Engineer: The target is a DUF2313 domain-containing protein from Paenibacillus.

Target sequence: MSWSEFREIPNEYNEEVQQIDGQLLKLVAARKNITGAVQYQPPQDTIDQWVKLLDMKEEDIRYVLRSVQPMPQRHYFPREPLQLTGVVPIMKKTIKDSCEYIITHSMQYEGESLVYVEIQYKGNEAERIQLVPHLALEVLSGQRHMTMRHGSRGGGGETQLSFRVVPALPFSLENVQFSLIPSIPELEYKVEEVTLDKQVDFD

Starting minibinder: SQPVIRLDPDLSDESAEAKVKRITKAMVDFYKEEDPENYEYYTQDFVFNLLDDYIEQGVDFDEDFFDELFEIIRQ

The predicted pose of the binder on its target:
């Protein structure tokens, strides 16, 4: 078998898939009407039942549910830069699968925060590793926050992520819990890759 | 036990340079306590993010300021 025998893969989108997608979008709209701007998370027992009933991985279920959560309204037009109202030093660390995850600090603004996460590969020959962070931030602080990947940079076995968090973090972290959860993949050049797409909880 | 750095929106006449130095020193002290082997790395990363924020707001910093700032970081 040779490479020249591979066929071009056509777009297989058809009427049957379209009907399913239409029903899905109608349900998303109905959910939005029920929840309004409030974010709801199912209890773990409900997720476990769905894993069994639907034959879906928990991470896929959570990914879908995150994608349909209400987002804070964004202005369609450009806005003036937000003014910094403070800084929250964090330095929460955890280790999973040869990577160290560090939430370093938050830049606080009126109505939102930028939260920074450092990820470092702690295995051998780290400078030859490219980390591929398929991760989003989850924040619980007595209320729910919407989060969005703001930026990333990396190389040599480390990656720095930033996330917008709306509404802003409280300045006291006493009741704040952070997790990194799986998210939609981003395009990156592949060298030697370690994919980071598992849930990581911080104490 | 974590320190909090608030910037009152109606602070008196503290300049952007004074704010950056004050915030940077507080973060140096925090990072030195949390990770004395790597505090310079975390402080530099923080400071770049802070400076980008002020530069986006149109603040100009001169070369003398940067020299002073990096001396604070390297304490």
């Amino acid at each position: 078998m040779s490479w020249s025998e591979f066929r071009e893969i056509p777009n297989e989108y058809n009427e049957e898939v379209q009907q399913i997608d239409g029903q899905l979008l109608k349900l998303v709209a109905a959910r939005k009407n029920i929840t309004g701007a409030v974010q709801y998370q199912p209890p773990q027992d409900t997720i476990d039942q769905w894993v069994k009933l639907l034959d879906m991985k928990e991470e896929d279920i959570r990914y879908v549910l995150r994608s349909v959560q209400p987002m804070p309204q964004r202005h369609y037009f450009p806005r003036e830069p937000l003014q910094l109202t403070g800084v929250v030093p964090i330095m929460k660390k955890t280790i999973k699968d040869s990577c160290e995850y560090i939430i370093t600090h938050s830049m606080q603004y009126e109505g939102e925060s930028l939260v920074y996460v450092e990820i470092q590969y702690k295995g051998n020959e780290a400078e030859r590793i490219q980390l591929v962070p398929h991760l989003a931030l989850e924040v619980l602080s007595g209320q729910r926050h919407m989060t969005m990947r703001h930026g990333s940079r990396g190389g040599g076995g480390e990656t720095q992520l930033s996330f917008r968090v709306v509404p802003a973090l409280p300045f006291s972290l006493e009741n704040v819990q952070f997790s990194l959860i799986p998210s939609i993949p981003e395009l990156e050049y592949k060298v030697e890759e370690v994919t980071l797409d598992k849930q990581v909880d911080f104490d | 036990s974590q320190p909090v750095i608030r910037l009152d929106p109606d602070l008196s006449d503290e300049s952007a340079e004074a704010k950056v130095k004050r915030i940077t020193k507080a973060m140096v002290d925090f990072y030195k306590e949390e990770d004395p082997e790597n505090y310079e790395y975390y402080t530099q990363d923080f400071v770049f993010n802070l400076l980008d924020d002020y530069i986006e707001q149109g603040v100009d910093f001169d070369e003398d300021f940067f020299d002073e700032l990096f001396e604070i970081i390297r304490q």

Analyst: All structures here are computed rather than measured, as is every verdict on whether binding rises, falls or holds.

Engineer: In the binder's opening loop, Q2 hydrogen-bonds to the backbone of target I90. What does Q2V do?

Analyst: It is expected to reduce affinity, so the starting design remains the reference. Valine rests against target P89, but its side chain cannot hydrogen-bond, which may be the cost.

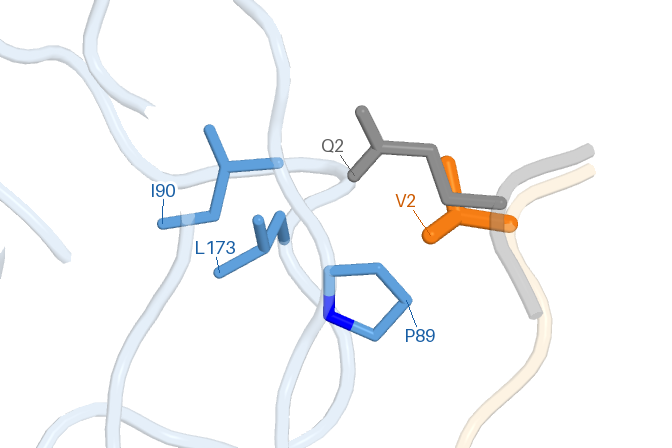
Binder Q2V with target P89, I90 and L173, showing the old side chain in gray, the new in orange and the target in blue. Here and below, any dashes link polar atoms that lie close in one sampled model; the text counts only contacts that most of the models share.

Engineer: F30, in the binder's first helix, lies against target P89, I90 and M91. And F30W?

Analyst: That comes out behind in the prediction. Tryptophan reaches the same residues, while binder Q2 loses its hydrogen bond. The larger ring may add bulk without finding new partners.

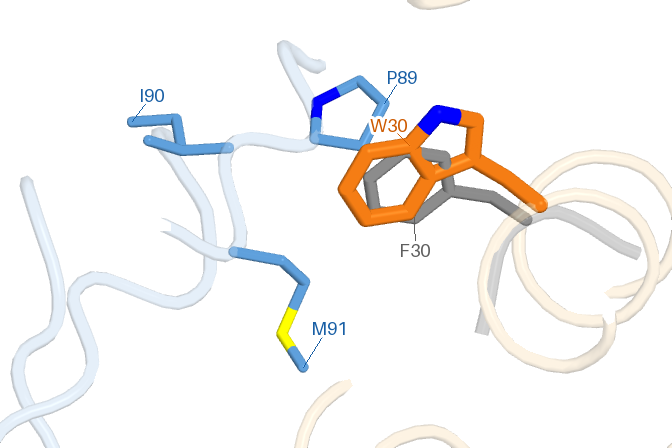
Binder F30W with target P89, I90 and M91.

Engineer: Further along that helix, E34 touches target M91. How does E34Q fare?

Analyst: It is more likely to bind, by the model, and becomes the reference. Glutamine keeps the contact, and a neutral amide perhaps suits the greasy methionine better than a charge. Binder Q2 loses its I90 bond here too, so that bond seems dispensable.

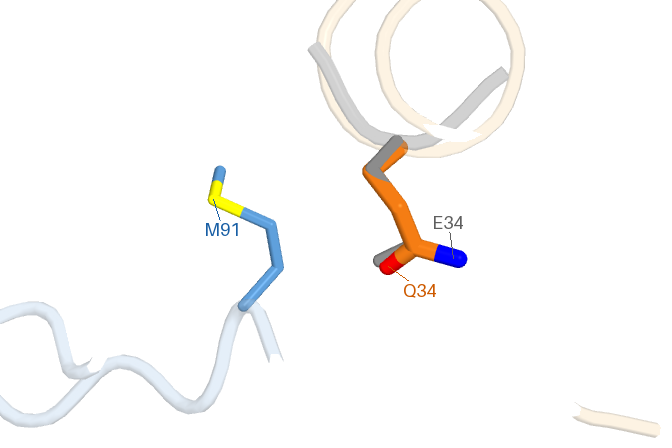
Binder E34Q with target M91.

Engineer: In the second helix, Y42 covers target M91, I102 and T104, and N49 meets target Y116. What about Y42F with N49Q?

Analyst: The pair is expected to enhance affinity, and both substitutions join the reference. Phenylalanine covers the same largely nonpolar patch without a hydroxyl, while glutamine keeps Y116 and adds a hydrogen bond to target H105. Either could be responsible.

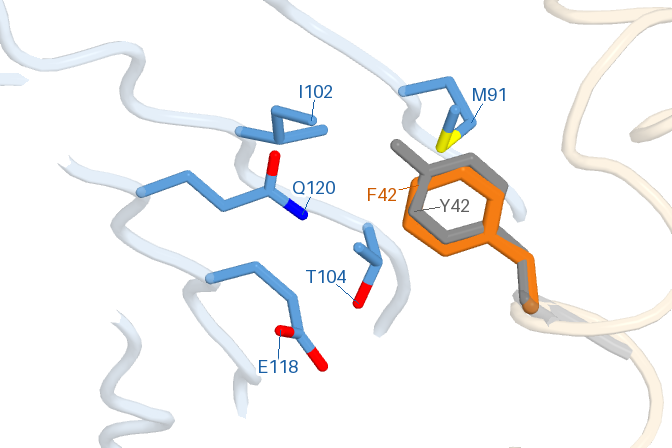
Binder Y42F with target M91, I102, T104, E118 and Q120.

Engineer: V28, in the first helix, has no lasting contact with the target. Does V28A matter?

Analyst: Predicted affinity is about unchanged, and the reference stands. Alanine also stays clear of the target, which probably explains the indifference.

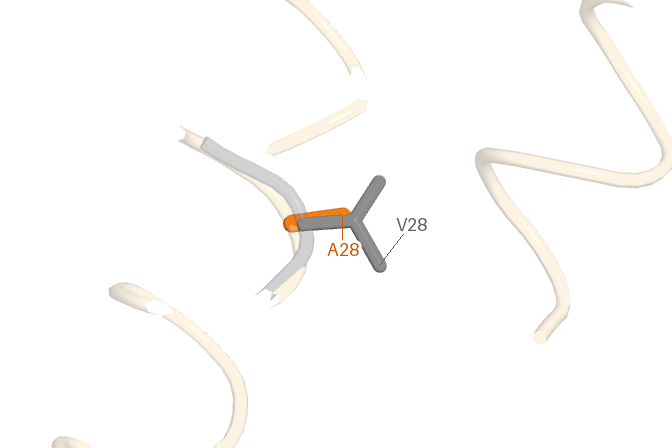
Binder V28A, with no target residue near enough to draw.

Engineer: Loop residue I5 forms a backbone hydrogen bond with target V87 and nestles against V87 and P89. What happens with I5K?

Analyst: The variant is less likely to bind, by the model. Lysine holds none of those contacts, and binder Q2 and P3 lose contacts too. A charge on this nonpolar surface plausibly unseats the loop.

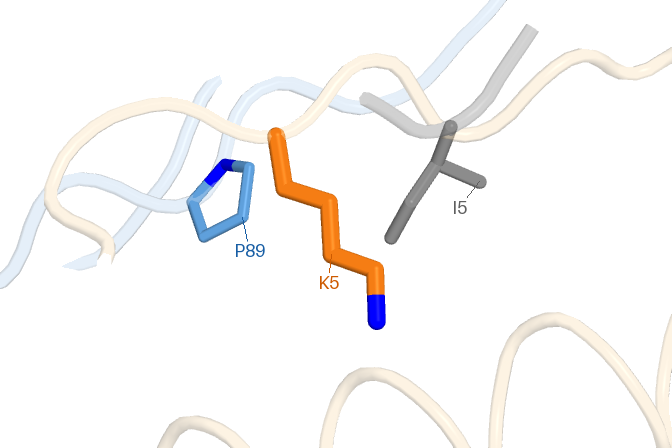
Binder I5K with target P89, the old binder overlaid on the new pose.

Engineer: Q2 now touches target L173 and bonds to the backbone of F171, while D53, in the second helix, leans on and hydrogen-bonds to target Y109. Suppose we combine Q2E and D53S?

Analyst: The prediction is roughly level, so neither is kept. Glutamate lets go of the target, but serine preserves the Y109 bond, suggesting that a small polar group can serve there.

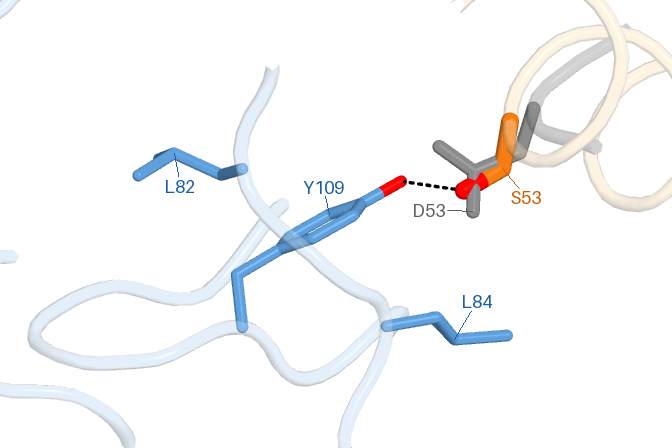
Binder D53S with target L82, L84 and Y109.

Engineer: Q49 bonds to target H105 and touches Y116. What does Q49G do?

Analyst: Expected affinity holds about steady, and the reference keeps glutamine. Glycine gives up both contacts, so they apparently contribute little. That hints that Y42F mattered more in the earlier pair, though it is never tested alone.

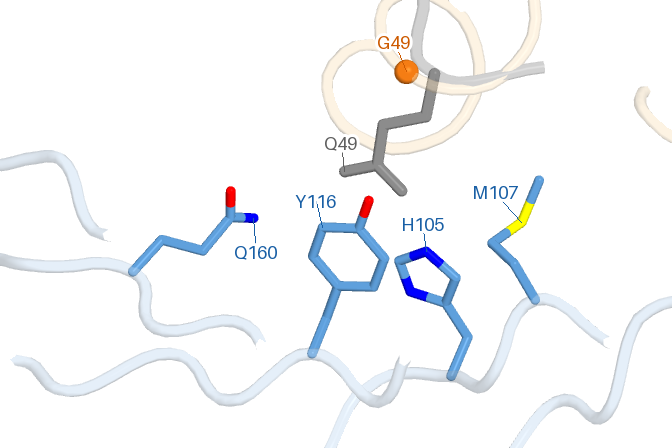
Binder Q49G with target H105, M107, Y116 and Q160.

Engineer: D35, in the loop after the first helix, forms a salt bridge with target K93. And D35L?

Analyst: It comes out far behind in the prediction. Leucine touches target M91 and K93 but cannot pair with the lysine's positive charge. Nonpolar contact seems a poor replacement for that bridge.

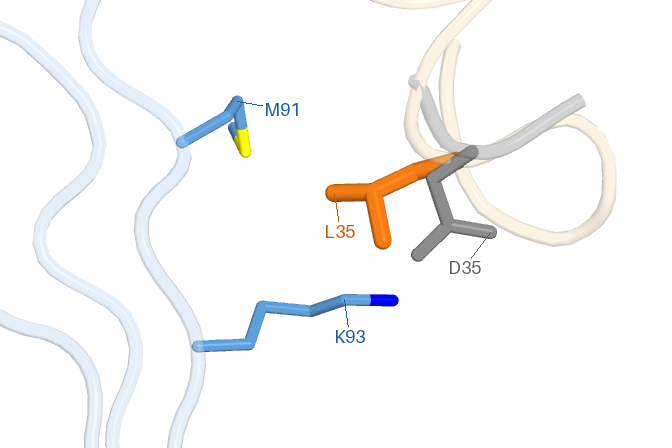
Binder D35L with target M91 and K93.

Engineer: Loop residue L7 sits against target L84 and T85, with a backbone hydrogen bond to T85. How about L7F?

Analyst: That is expected to reduce affinity. Phenylalanine keeps those contacts and adds target G86, but binder P3 leaves P89 and Q2 loses its F171 bond. The bulky ring may displace the rest of the loop.

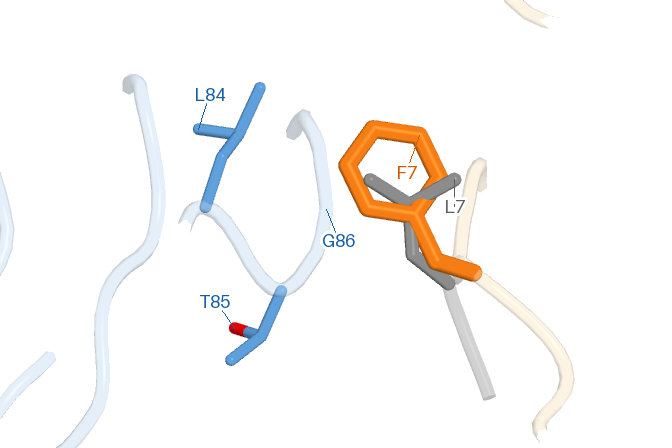
Binder L7F with target L84, T85 and G86.

Engineer: Back at I5, with its hold on target V87 and P89, what about I5Y?

Analyst: By the model, it is less likely to bind. Tyrosine retains the backbone bond and P89, but no longer fits snugly against V87. Together with the lysine result, this suggests a preference for a compact aliphatic side chain.

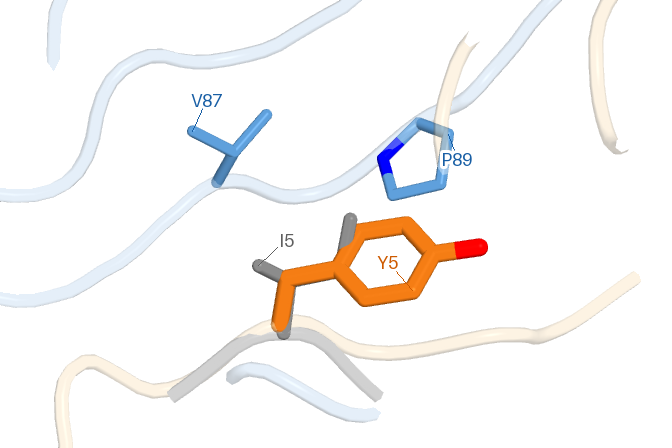
Binder I5Y with target V87 and P89.

Engineer: L7 lies along target L84 and T85, and first-helix Y31 touches target M91. What comes of L7V with Y31F?

Analyst: This variant comes out ahead in the prediction and becomes the reference. Both residues keep their partners, and binder M27 gains contact with target H105. A smaller loop residue or a less polar ring beside methionine may let the binder settle better, but their effects cannot be separated.

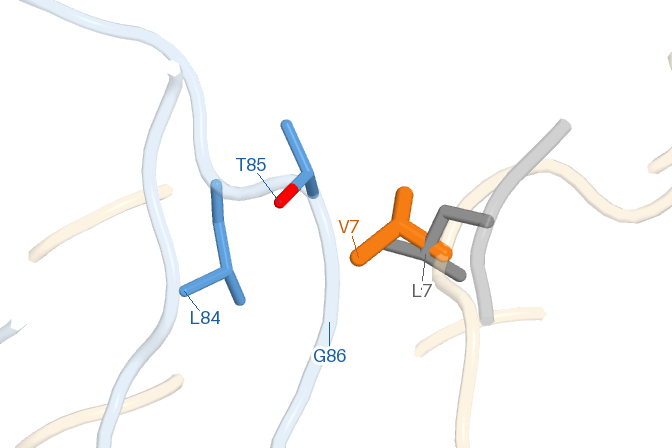
Binder L7V with target L84, T85 and G86, the old binder overlaid on the new pose.

Engineer: Loop residue V4 grazes target F171, and second-helix Y41 touches and hydrogen-bonds to target E118. What about V4P plus Y41K?

Analyst: Modelled affinity hardly moves, so neither is adopted. Proline settles against F171, and lysine forms a salt bridge with E118. However, lysine also nears the positive target R153, and binder Q2 and P3 lose contacts, so gains and losses may cancel.

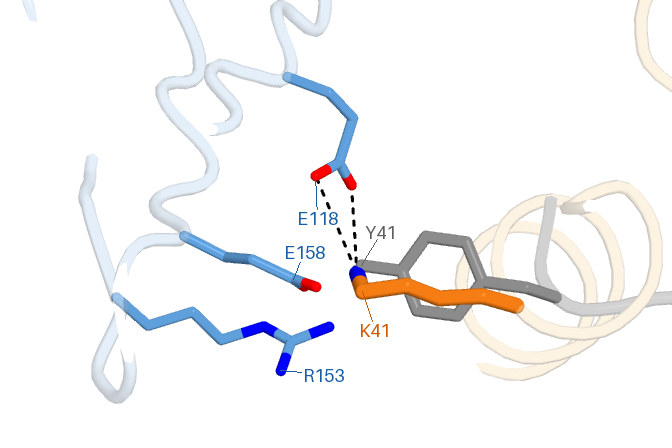
Binder Y41K with target E118, R153 and E158.

Engineer: In the first helix, R22 has no regular partner on the target and I23 only brushes target V87. How do R22A and I23Q fare together?

Analyst: They come out behind in the prediction. Neither new residue engages the target, and the opening loop's contacts shift. Direct contacts don't explain this well; the binder's own fold may be affected.

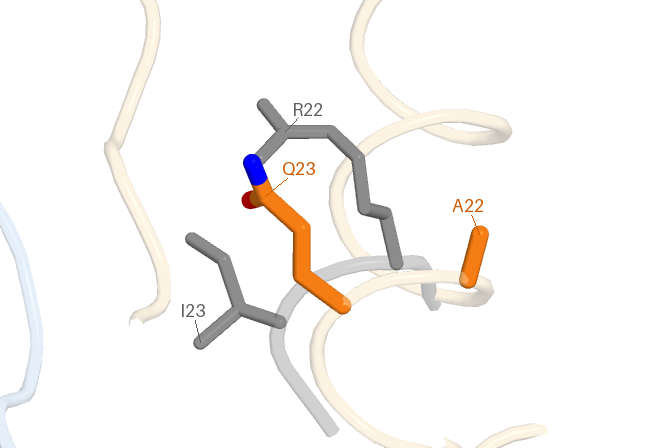
Binder I23Q and R22A, the old binder overlaid on the new pose, with no target residue near enough to draw.

Engineer: Q34 touches target M91, and Q49 meets target H105 and Y116. What if we make Q34I and Q49L?

Analyst: Affinity is expected to fall. Isoleucine keeps M91 and leucine keeps Y116, but the H105 bond goes, and binder V7, M27 and L50 lose contacts. Since glycine is tolerated at 49, the missing bond alone is an unlikely cause; either new shape may disturb the fit.

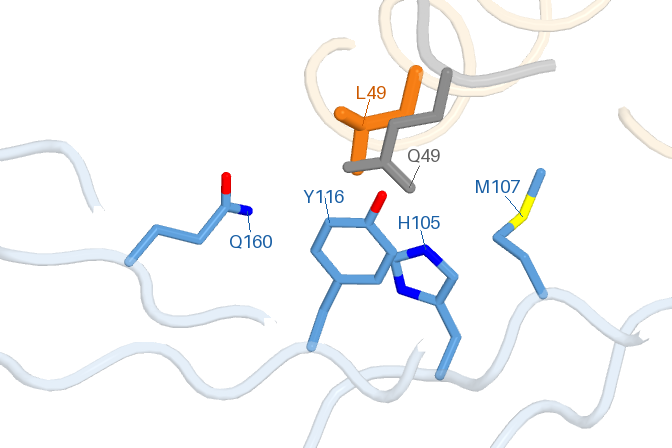
Binder Q49L with target H105, M107, Y116 and Q160.

Engineer: In the second helix, L50 presses against target M107, and Q57 skims target L82, Q83 and L84. And L50A with Q57T?

Analyst: The variant is much less likely to bind, by the model. Alanine only grazes L84 and M107, threonine scarcely reaches Q83, and binder Q49 loses its H105 bond. Lost hydrophobic contact at 50 is a plausible cause, though threonine may contribute.

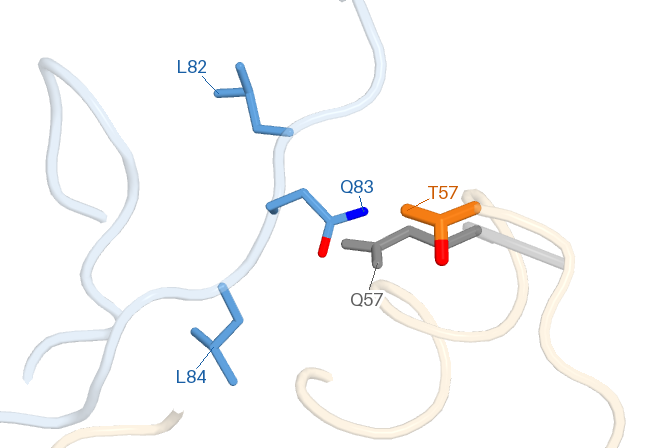
Binder Q57T with target L82, Q83 and L84.

Engineer: Q2 contacts target P89, L173 and the F171 backbone, while V4 lightly touches F171. What do Q2N and V4P do?

Analyst: They leave predicted affinity much the same, and the reference stays. The shorter asparagine just brushes P89, while proline makes fuller contact with F171, possibly compensating.

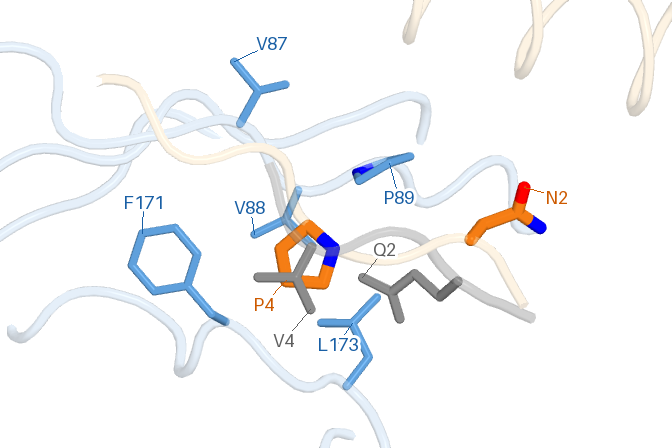
Binder Q2N and V4P with target V87, V88, P89, F171 and L173.

Engineer: Second-helix F46 rests on target V87, H105 and M107. What about F46M with Q2D, at the position touching P89, F171 and L173?

Analyst: A large drop in affinity is expected. Aspartate loses hold of the target, and methionine retains only H105. Glutamate at 2 also detaches in a variant that stays level, so losing the aromatic ring is the likelier cause, though it isn't isolated.

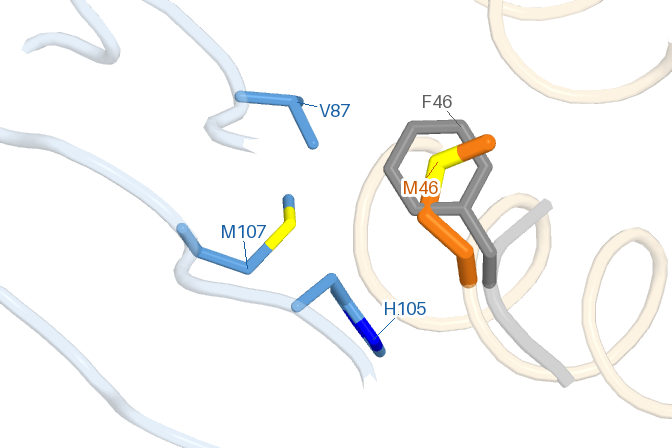
Binder F46M with target V87, H105 and M107.

Engineer: Which design is best overall?

Analyst: The one carrying L7V, Y31F, E34Q, Y42F and N49Q. It comes out far ahead of the start in the prediction, with a confidently modelled interface.

Final sequence: SQPVIRVDPDLSDESAEAKVKRITKAMVDFFKEQDPENYEYFTQDFVFQLLDDYIEQGVDFDEDFFDELFEIIRQ

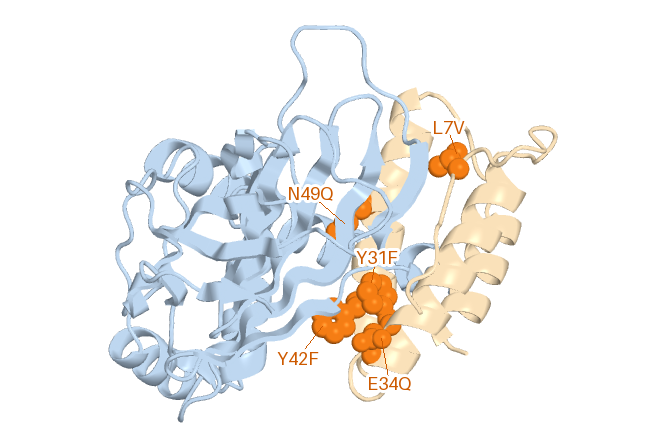
The final complex, with the target in pale blue, the binder in pale orange and substituted side chains as orange spheres.

Engineer: What does this target want from a binder?

Analyst: The predictions favor a loop that pairs its backbone with the target strand at T85 and V87, using compact aliphatic residues such as binder I5 and V7. They favor phenylalanines at binder 30, 31 and 42 around target M91, with glutamine at 34. Binder F46 and L50 appear to need their hydrophobic bulk against target M107, although that evidence comes from paired substitutions.

Among polar contacts, the clearest preference is for binder D35 opposite target K93. Binder D45 also pairs with target R153, but is untested. Positions 28 and 49 can shrink with little predicted effect, and 4, 41 and 53 accept changes within pairs.

The predictions argue against lysine at 5, aromatic rings at 5 or 7, tryptophan at 30, valine at 2, and trading the salt bridge at 35 for nonpolar contact.